# Shaping a nanobody against a regulator of ribonuclease activity B domain

The target is a regulator of ribonuclease activity B domain-containing protein from Gammaproteobacteria.

Target sequence: MNFPDDTDGDVLRSLDESGFDFSKPTTIDFNIDFVSWPPHPDAISKLKEFAGAVEIYEPDEEYSGYVLFNIHQILSYELVIDTQENVTTLMAEYGGVCESWGVFS

Starting nanobody, numbered sequentially along the chain: QVQLVESGGGMVQPGGSLRLSCAASGFTFSRAIMSWVRRAPGKGPEWVSTIRPTDGTTNYADSVKGRFTISRDNAKNTLYLQMNSLKPEDTALYYCAARDLKNFDTHWGQGTQVTVSS

Co-folded model of the target and the binder:
């Protein structure tokens, strides 16, 4: 499969090389970082409207706090890019950014 | 330094049981997605099971559903796989894997061998 030469394309190329099945829906996790913790309650409400449910991870010794959501769809470059862009736009006024994702087989 | 050390493998007869353990260190275990992945002789990796950190949601490959149970003990930083009703097809090197939910980096153990022979 051909993927763009960027960070997201590199991840997708690596998955293809390791035998990932792009023909089946999979759970795709997306991480949202915030410039300050906790995120505004309205940010969480908007994310729940977008994704149905979210997981909230409080700061600890190792990690800042972050919020996670997932979707269950056919993985593609366009899906990942569009999801990250749409969520970042939605979260911009709350200092949120969505720029990391992963799949779990 | 992330370390994952699997143990509990061995030889069993078909129908037997084994419990695998994976001792974890060097990361926040309670926030990691933990998985078992196996590699049969001459084959590529096959996902077996996953357990999510906070709510403990589990998923299994169809080939092991009802026979294998994944669990975790966050107080002991240990992942488990209870394997019942073992079949020759379950013969493989079983790896523990950890994935953080912030950067989605995956860390692997060295594996523990399970051999099911009739």
């Amino acid at each position: 499969m051909n993927f763009p030469d960027d960070t997201d394309g590199d991840v997708l190329r690596s998955l293809d090389e390791s035998g990932f099945d792009f023909s089946k829906p999979t759970t795709i996790d997306f991480n949202i970082d915030f410039v300050s913790w906790p995120p505004h309650p309205d940010a969480i409400s908007k994310l729940k409207e977008f994704a149905g449910a979210v997981e909230i991870y409080e700061p600890d010794e190792e990690y800042s706090g972050y919020v996670l959501f997932n979707i269950h769809q056919i993985l593609s470059y366009e899906l990942v890019i569009d999801t990250q862009e749409n969520v970042t736009t939605l979260m911009a006024e709350y200092g949120g950014v969505c720029e990391s994702w992963g799949v779990f087989s | 330094q992330v370390q994952l050390v699997e143990s509990g493998g061995g030889m069993v007869q078909p129908g037997g049981s084994l419990r695998l353990s994976c001792a974890a260190s060097g990361f926040t275990f309670s926030r990691a997605i933990m998985s078992w992945v196996r590699r049969a002789p001459g084959k590529g990796p096959e996902w077996v099971s996953t357990i999510r950190p906070t709510d403990g949601t589990t998923n299994y490959a169809d080939s092991v559903k009802g026979r294998f149970t994944i669990s975790r003990d966050n107080a002991k930083n240990t992942l488990y796989l209870q394997m019942n009703s073992l079949k020759p097809e379950d013969t493989a090197l079983y790896y523990c894997a950890a994935r953080d939910l912030k950067n989605f980096d995956t860390h692997w153990g060295q594996g523990t061998q399970v051999t099911v022979s009739s």

All structures and binding changes described here are computational predictions, not experimental observations.

## CDR3 and its partner loops

The first mutant changes the binder's threonine 50 to alanine, arginine 99 to glutamate and phenylalanine 104 to tryptophan. The modelled interaction gets weaker, so the starting design remains the baseline. Both chains have a Phe104: the target's lies against binder Thr50 and Arg99, while the binder's nestles among target Asp29, Asn31, Leu68, Ser100, Trp101 and Gly102. Tryptophan may crowd that pocket, and glutamate may suit this acidic target poorly, but the mutant cannot be placed reliably enough to tell.

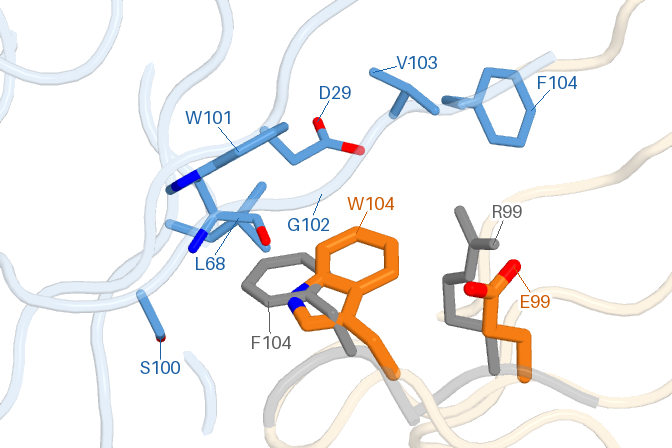
Binder Phe104 to tryptophan and Arg99 to glutamate near target Trp101, Val103 and Phe104, with old side chains gray, new ones orange and target residues blue. Here and below, any dashes link polar atoms that lie close in one sampled model; a bond that most other predictions lack is treated as absent in the text.

Changing serine 35 to leucine, arginine 99 to histidine, leucine 101 to tryptophan and phenylalanine 104 to methionine is expected to hurt. In the baseline, binder Leu101 rests against target Tyr57, Tyr66 and Leu68, and its backbone hydrogen-bonds to target Asn31. Tryptophan could be too large there, and methionine gives up the flat ring at 104. The new contacts are uncertain, and no one substitution can be blamed.

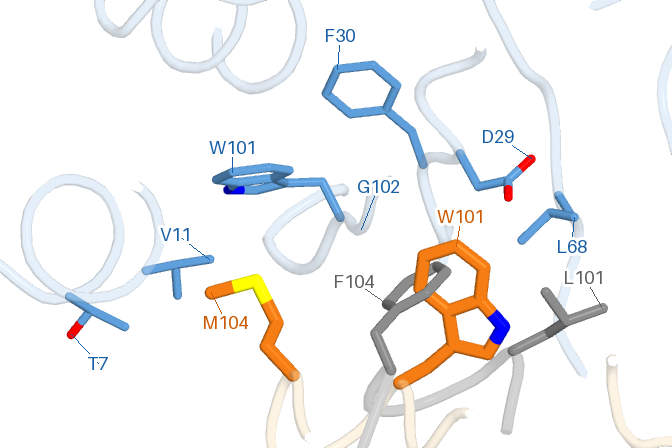
Binder Leu101 to tryptophan and Phe104 to methionine, overlaid on the baseline pose near target Asp29, Leu68 and Trp101.

The next mutant combines phenylalanine 27 to methionine, arginine 31 to glycine, threonine 50 to glutamate and phenylalanine 104 to histidine. Predicted binding weakens, with no dependable bound arrangement. Binder Arg31 normally leans on target Tyr57, hydrogen-bonds to the backbone of Glu58 and forms a salt bridge with Asp60. Glycine has no side chain for those jobs, though the added negative charge at 50 or the more polar ring at 104 could also matter.

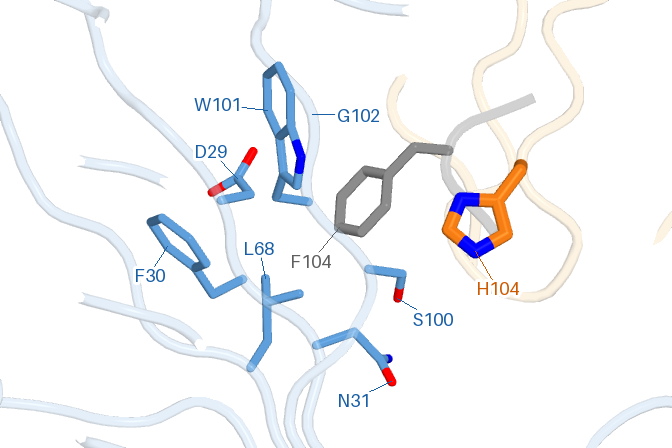
Binder Phe104 to histidine, overlaid on the baseline pose among target Asp29, Asn31, Leu68 and Trp101.

## Facing the target's acidic side chains

On its own, arginine 52 to glycine makes the modelled interaction weaker. Binder Arg52, in CDR2, forms salt bridges with target Asp29 and Glu55, a task suited to its broad, positively charged tip. Where the mutant sits is unclear, but losing those bridges is a likely cause.

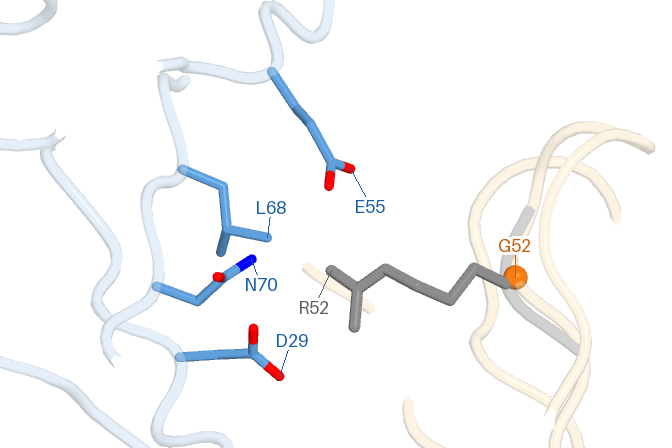
Binder Arg52 to glycine, overlaid on the baseline pose beside target Asp29 and Glu55.

In CDR1, threonine 28 to methionine is expected to hurt. Binder Thr28 hydrogen-bonds to target Glu62 through both its side chain and its backbone. Methionine replaces a compact hydroxyl-bearing group with a long, greasy one, which may fit this polar edge poorly, although its own contacts are unresolved.

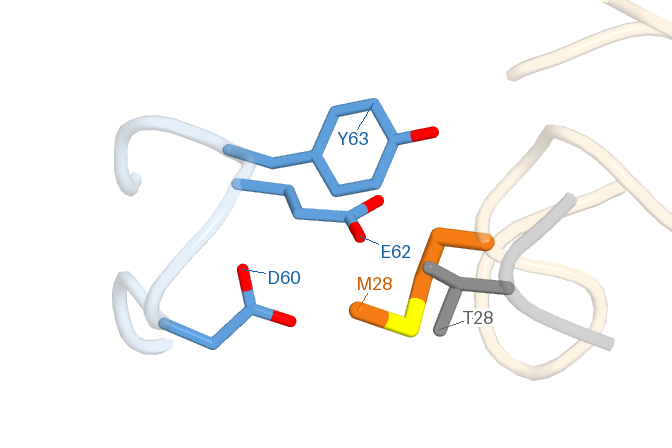
Binder Thr28 to methionine near target Asp60, Glu62 and Tyr63.

## Along CDR3 and across to CDR2

With phenylalanine 104 to tyrosine alone, the modelled interaction gets weaker. Tyrosine adds just a hydroxyl to the binder ring that lies against target Ser100, Trp101 and Gly102, yet the complex loses its well-defined geometry. The pocket may lack either the room or a hydrogen-bond partner for that group.

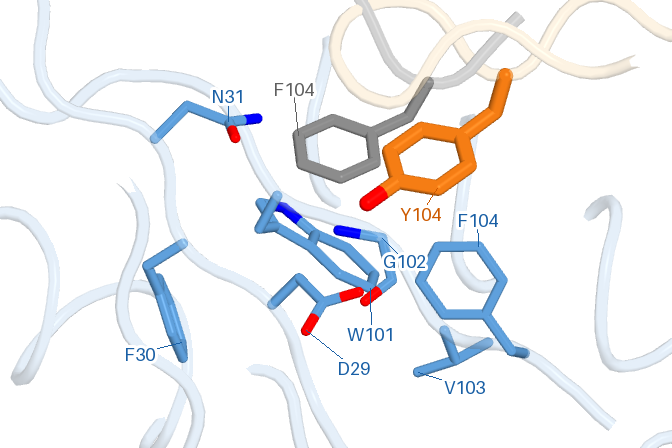
Binder Phe104 to tyrosine among target Asp29, Asn31, Trp101 and Gly102.

Swapping lysine 102 to arginine weakens predicted binding. Binder Lys102 forms a salt bridge with target Asp33, lies along Tyr63 and Tyr66, and hydrogen-bonds to Ser64 and, through its backbone, Ser100. Arginine keeps the charge but finds no convincing placement, which suggests that lysine's slimmer shape matters too.

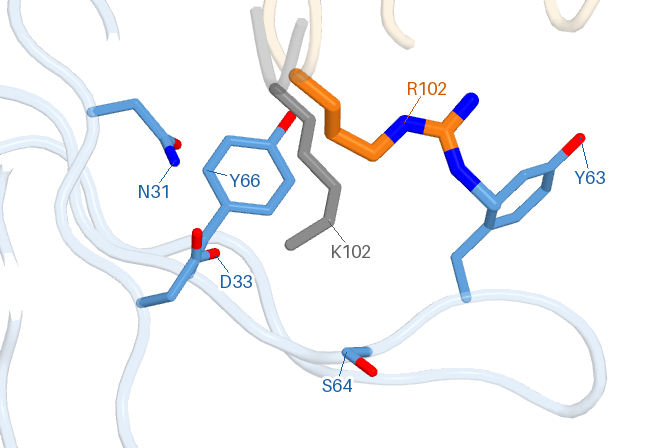
Binder Lys102 to arginine near target Asp33, Tyr63, Ser64 and Tyr66.

Together, methionine 34 to leucine, threonine 54 to valine, aspartate 100 to glutamate and leucine 101 to isoleucine are expected to hurt. Of these binder positions, only Leu101 has substantial target contact in the baseline. Isoleucine branches closer to the backbone and might disturb the hydrogen bond to target Asn31. That is tentative, since the substitutions come together and the resulting pose is uncertain.

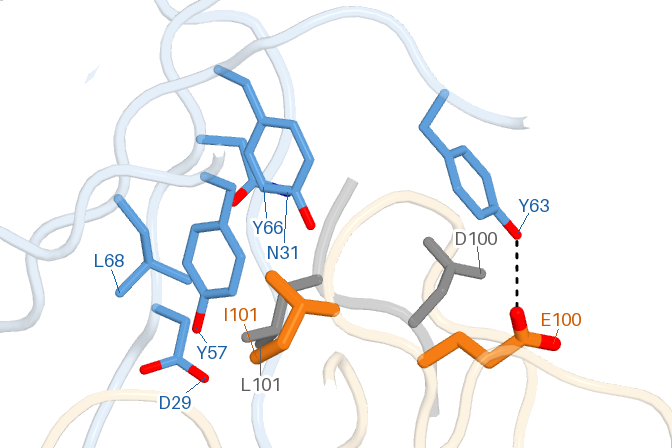
Binder Leu101 to isoleucine and Asp100 to glutamate near target Asn31, Tyr57, Tyr63 and Tyr66.

Changing arginine 52 to proline leaves the modelled interaction weaker and the binder's position unsettled. Like glycine, proline cannot form salt bridges with target Asp29 and Glu55. Since a flexible residue and a rigid one both fall short, the missing arginine side chain is the simplest explanation.

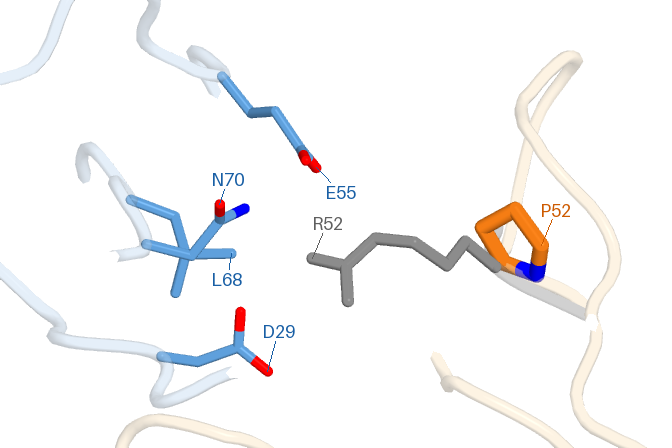
Binder Arg52 to proline, overlaid on the baseline pose beside target Asp29 and Glu55.

## The target's C-terminal end and the surrounding contacts

Arginine 99 to glutamine, again made on the starting design, is expected to help, and this mutant becomes the baseline. Binder Arg99 touches target Val103 and Phe104 and hydrogen-bonds to the Val103 backbone, whereas Gln99 keeps only the contact with Phe104. The contacts alone do not explain the gain. A shorter, neutral amide may simply settle more easily beside the target's ring.

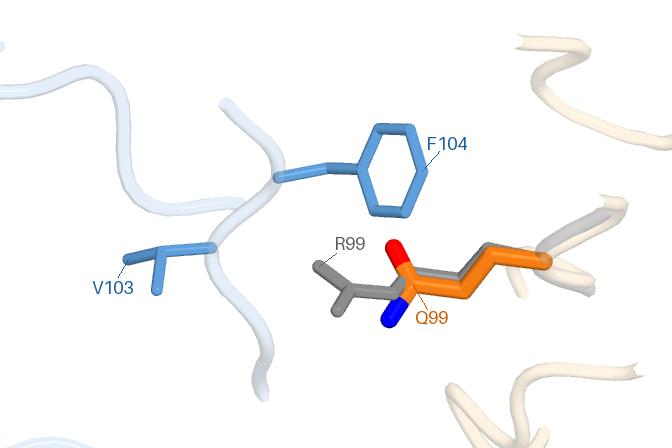
Binder Arg99 to glutamine beside target Val103 and Phe104.

When threonine 28 to isoleucine, arginine 52 to histidine and lysine 102 to leucine are added, the modelled interaction gets much weaker. In the baseline, binder Thr28 hydrogen-bonds to target Asp60 and Glu62, binder Arg52 pairs with target Asp29 and Glu55, and binder Lys102 pairs with target Asp33. No trustworthy pose emerges, plausibly because these acidic groups all lose their partners at once.

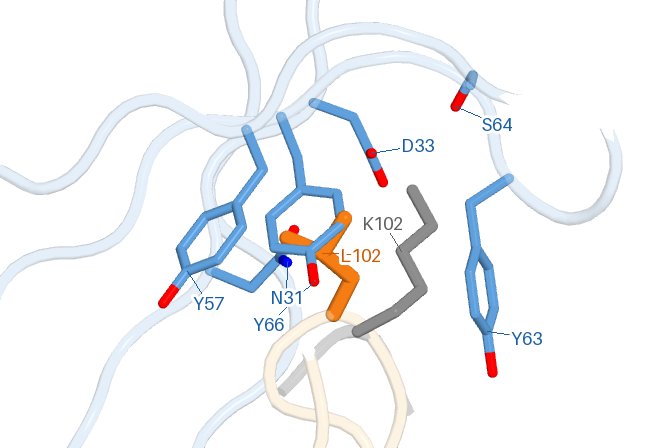
Binder Lys102 to leucine, overlaid on the baseline pose near target Asp33, Tyr63 and Tyr66.

A mutant with arginine 31 to phenylalanine, serine 35 to valine and phenylalanine 104 to isoleucine is predicted to bind far more weakly. Phenylalanine cannot replace binder Arg31's salt bridge to target Asp60, valine adds bulk beside target Phe104, and isoleucine offers no flat face to target Trp101 and Gly102. Any of these could contribute, as the new contacts cannot be read with confidence.

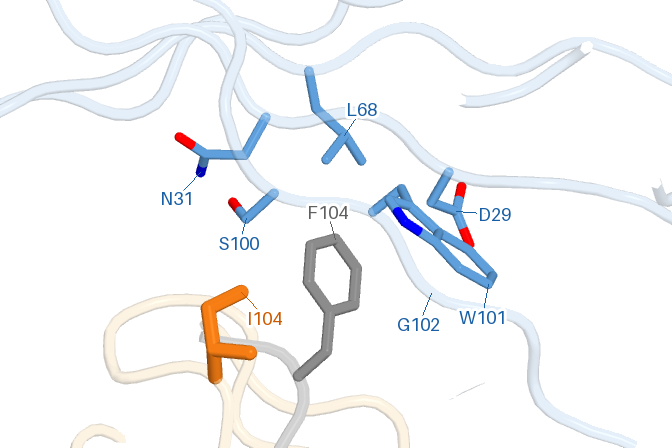
Binder Phe104 to isoleucine, overlaid on the baseline pose among target Asp29, Ser100, Trp101 and Gly102.

Combining threonine 28 to arginine, arginine 31 to lysine, arginine 52 to glycine and leucine 101 to histidine is expected to hurt badly, and leaves the complex poorly defined. Glycine at 52 is already unfavorable alone in the starting design. Histidine may add to the cost by putting a polar ring where binder Leu101 meets target Tyr57, Tyr66 and Leu68.

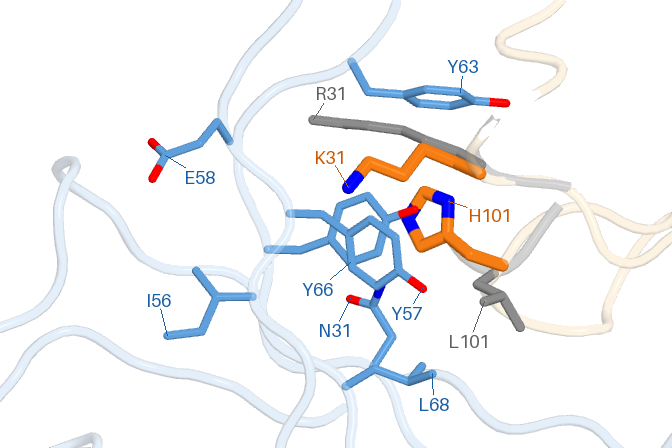
Binder Leu101 to histidine and Arg31 to lysine, overlaid on the baseline pose near target Tyr57, Glu58, Tyr66 and Leu68.

## The rim of the interface

The next mutant changes threonine 28 to serine, threonine 54 to isoleucine, aspartate 55 to threonine and threonine 106 to glutamine. The modelled interaction gets stronger, and all four join Gln99 in the baseline. Binder Ser28 rests on target Tyr63 in place of the hydrogen bonds to Asp60 and Glu62. Binder Ile54 trades a hydrogen bond to target Tyr57 for packing against it.

Binder Thr55 only grazes target Glu55, and binder Gln106 brushes target Val103 and Ser105. Removing a negative charge near target Glu55 may ease repulsion, and isoleucine may suit the tyrosine ring, but neither effect is isolated.

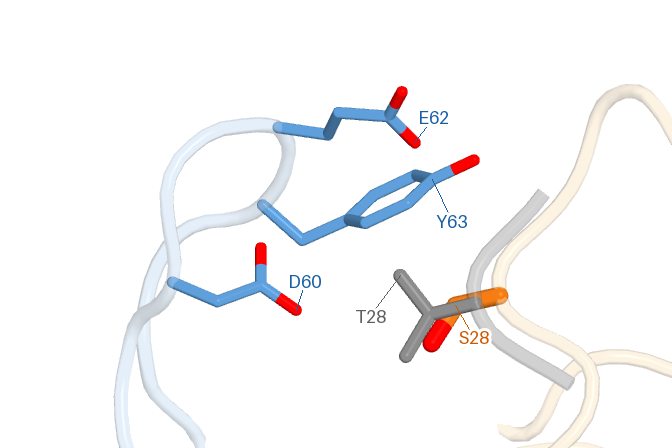
Binder Thr28 to serine near target Asp60, Glu62 and Tyr63.

## Around the two Phe104 rings

Serine 30 to arginine, isoleucine 33 to leucine and glycine 56 to leucine are together expected to help, and all are carried forward. Where binder Ser30 has no lasting contact, Arg30 forms a salt bridge with target Asp60. Binder Leu33 settles against target Phe104, which Ile33 only skims, while Leu56 makes no persistent contact.

Elsewhere, binder Arg31, Val37 and Ile54 gain contacts with target Tyr63, Phe104 and Glu55, respectively. Both the new charge pair and the closer packing are plausible contributors.

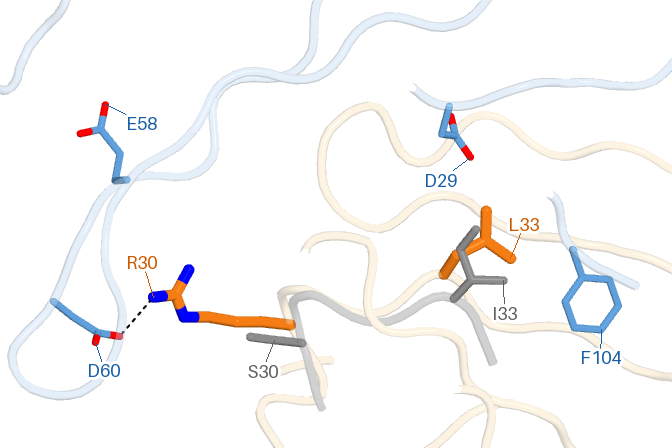
Binder Ile33 to leucine and Ser30 to arginine with target Asp29, Glu58, Asp60 and Phe104.

Changing phenylalanine 104 to leucine makes the modelled interaction much weaker, so the baseline stands. Binder Leu104 gives up the ring's contacts with target Asp29, Ser100, Trp101 and Gly102 and touches target Phe104 instead. Binder Arg30 loses its salt bridge, and binder Ser35 and Val37 lose contact with target Phe104. New contacts from binder Ser28, Leu101 and Lys102 do not compensate. The spread of these changes suggests that the binder's ring helps hold the whole interface in register.

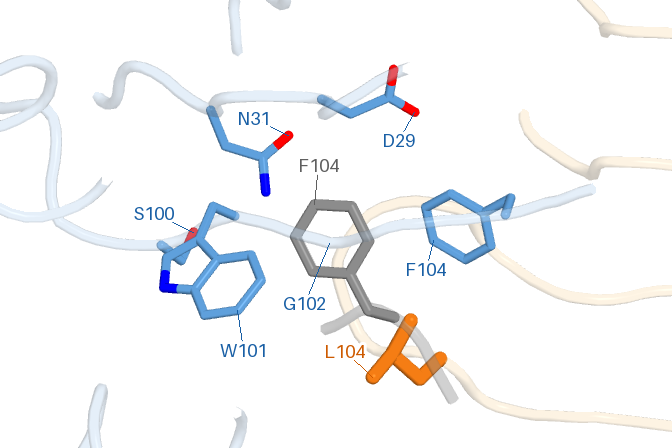
Binder Phe104 to leucine near target Asp29, Ser100, Trp101, Gly102 and Phe104.

## The whole interface

The best design carries Ser28, Arg30, Leu33, Ile54, Thr55, Leu56, Gln99 and Gln106. Its modelled interaction is far stronger than that of the start, and its interface is confidently predicted.

Final sequence: QVQLVESGGGMVQPGGSLRLSCAASGFSFRRALMSWVRRAPGKGPEWVSTIRPITLTTNYADSVKGRFTISRDNAKNTLYLQMNSLKPEDTALYYCAAQDLKNFDQHWGQGTQVTVSS

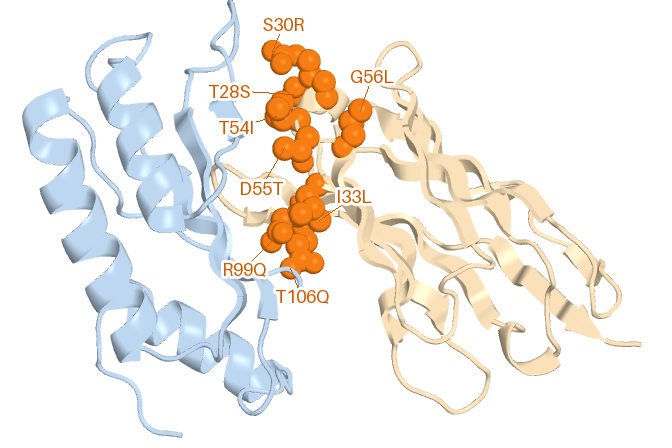
The final complex, with the target pale blue, the binder pale orange and side chains that differ from the start as orange spheres.

The predictions favor keeping phenylalanine at binder position 104, against target Asp29 and the stretch from Ser100 to Gly102. Even tyrosine or leucine is expected to hurt. Nearby, they favor lysine at 102 for target Asp33, with arginine a poorer substitute. Leucine looks the safest choice at 101, though it is only ever replaced alongside other residues.

They also favor positive partners for the target's other acids: binder Arg52 for Asp29 and Glu55 and, as part of a helpful group, binder Arg30 for Asp60. Binder Arg31 and Ile54 cover target Tyr57, while a small hydroxyl-bearing residue appears to suit binder position 28.

Target Phe104 seems to want uncharged, largely hydrophobic surroundings, supplied in the final model by binder Leu33, Ser35, Val37, Trp47, Ala97, Gln99, Gln106 and Trp108. Gln99, which here also hydrogen-bonds to the target's Val103 backbone, is the only substitution whose predicted benefit is shown in isolation. Overall, the predictions favor refining this cradle and the rim, while avoiding changes that strip away the salt bridges at 52 and 102, put a long greasy side chain at 28 or reshape the binder's ring at 104.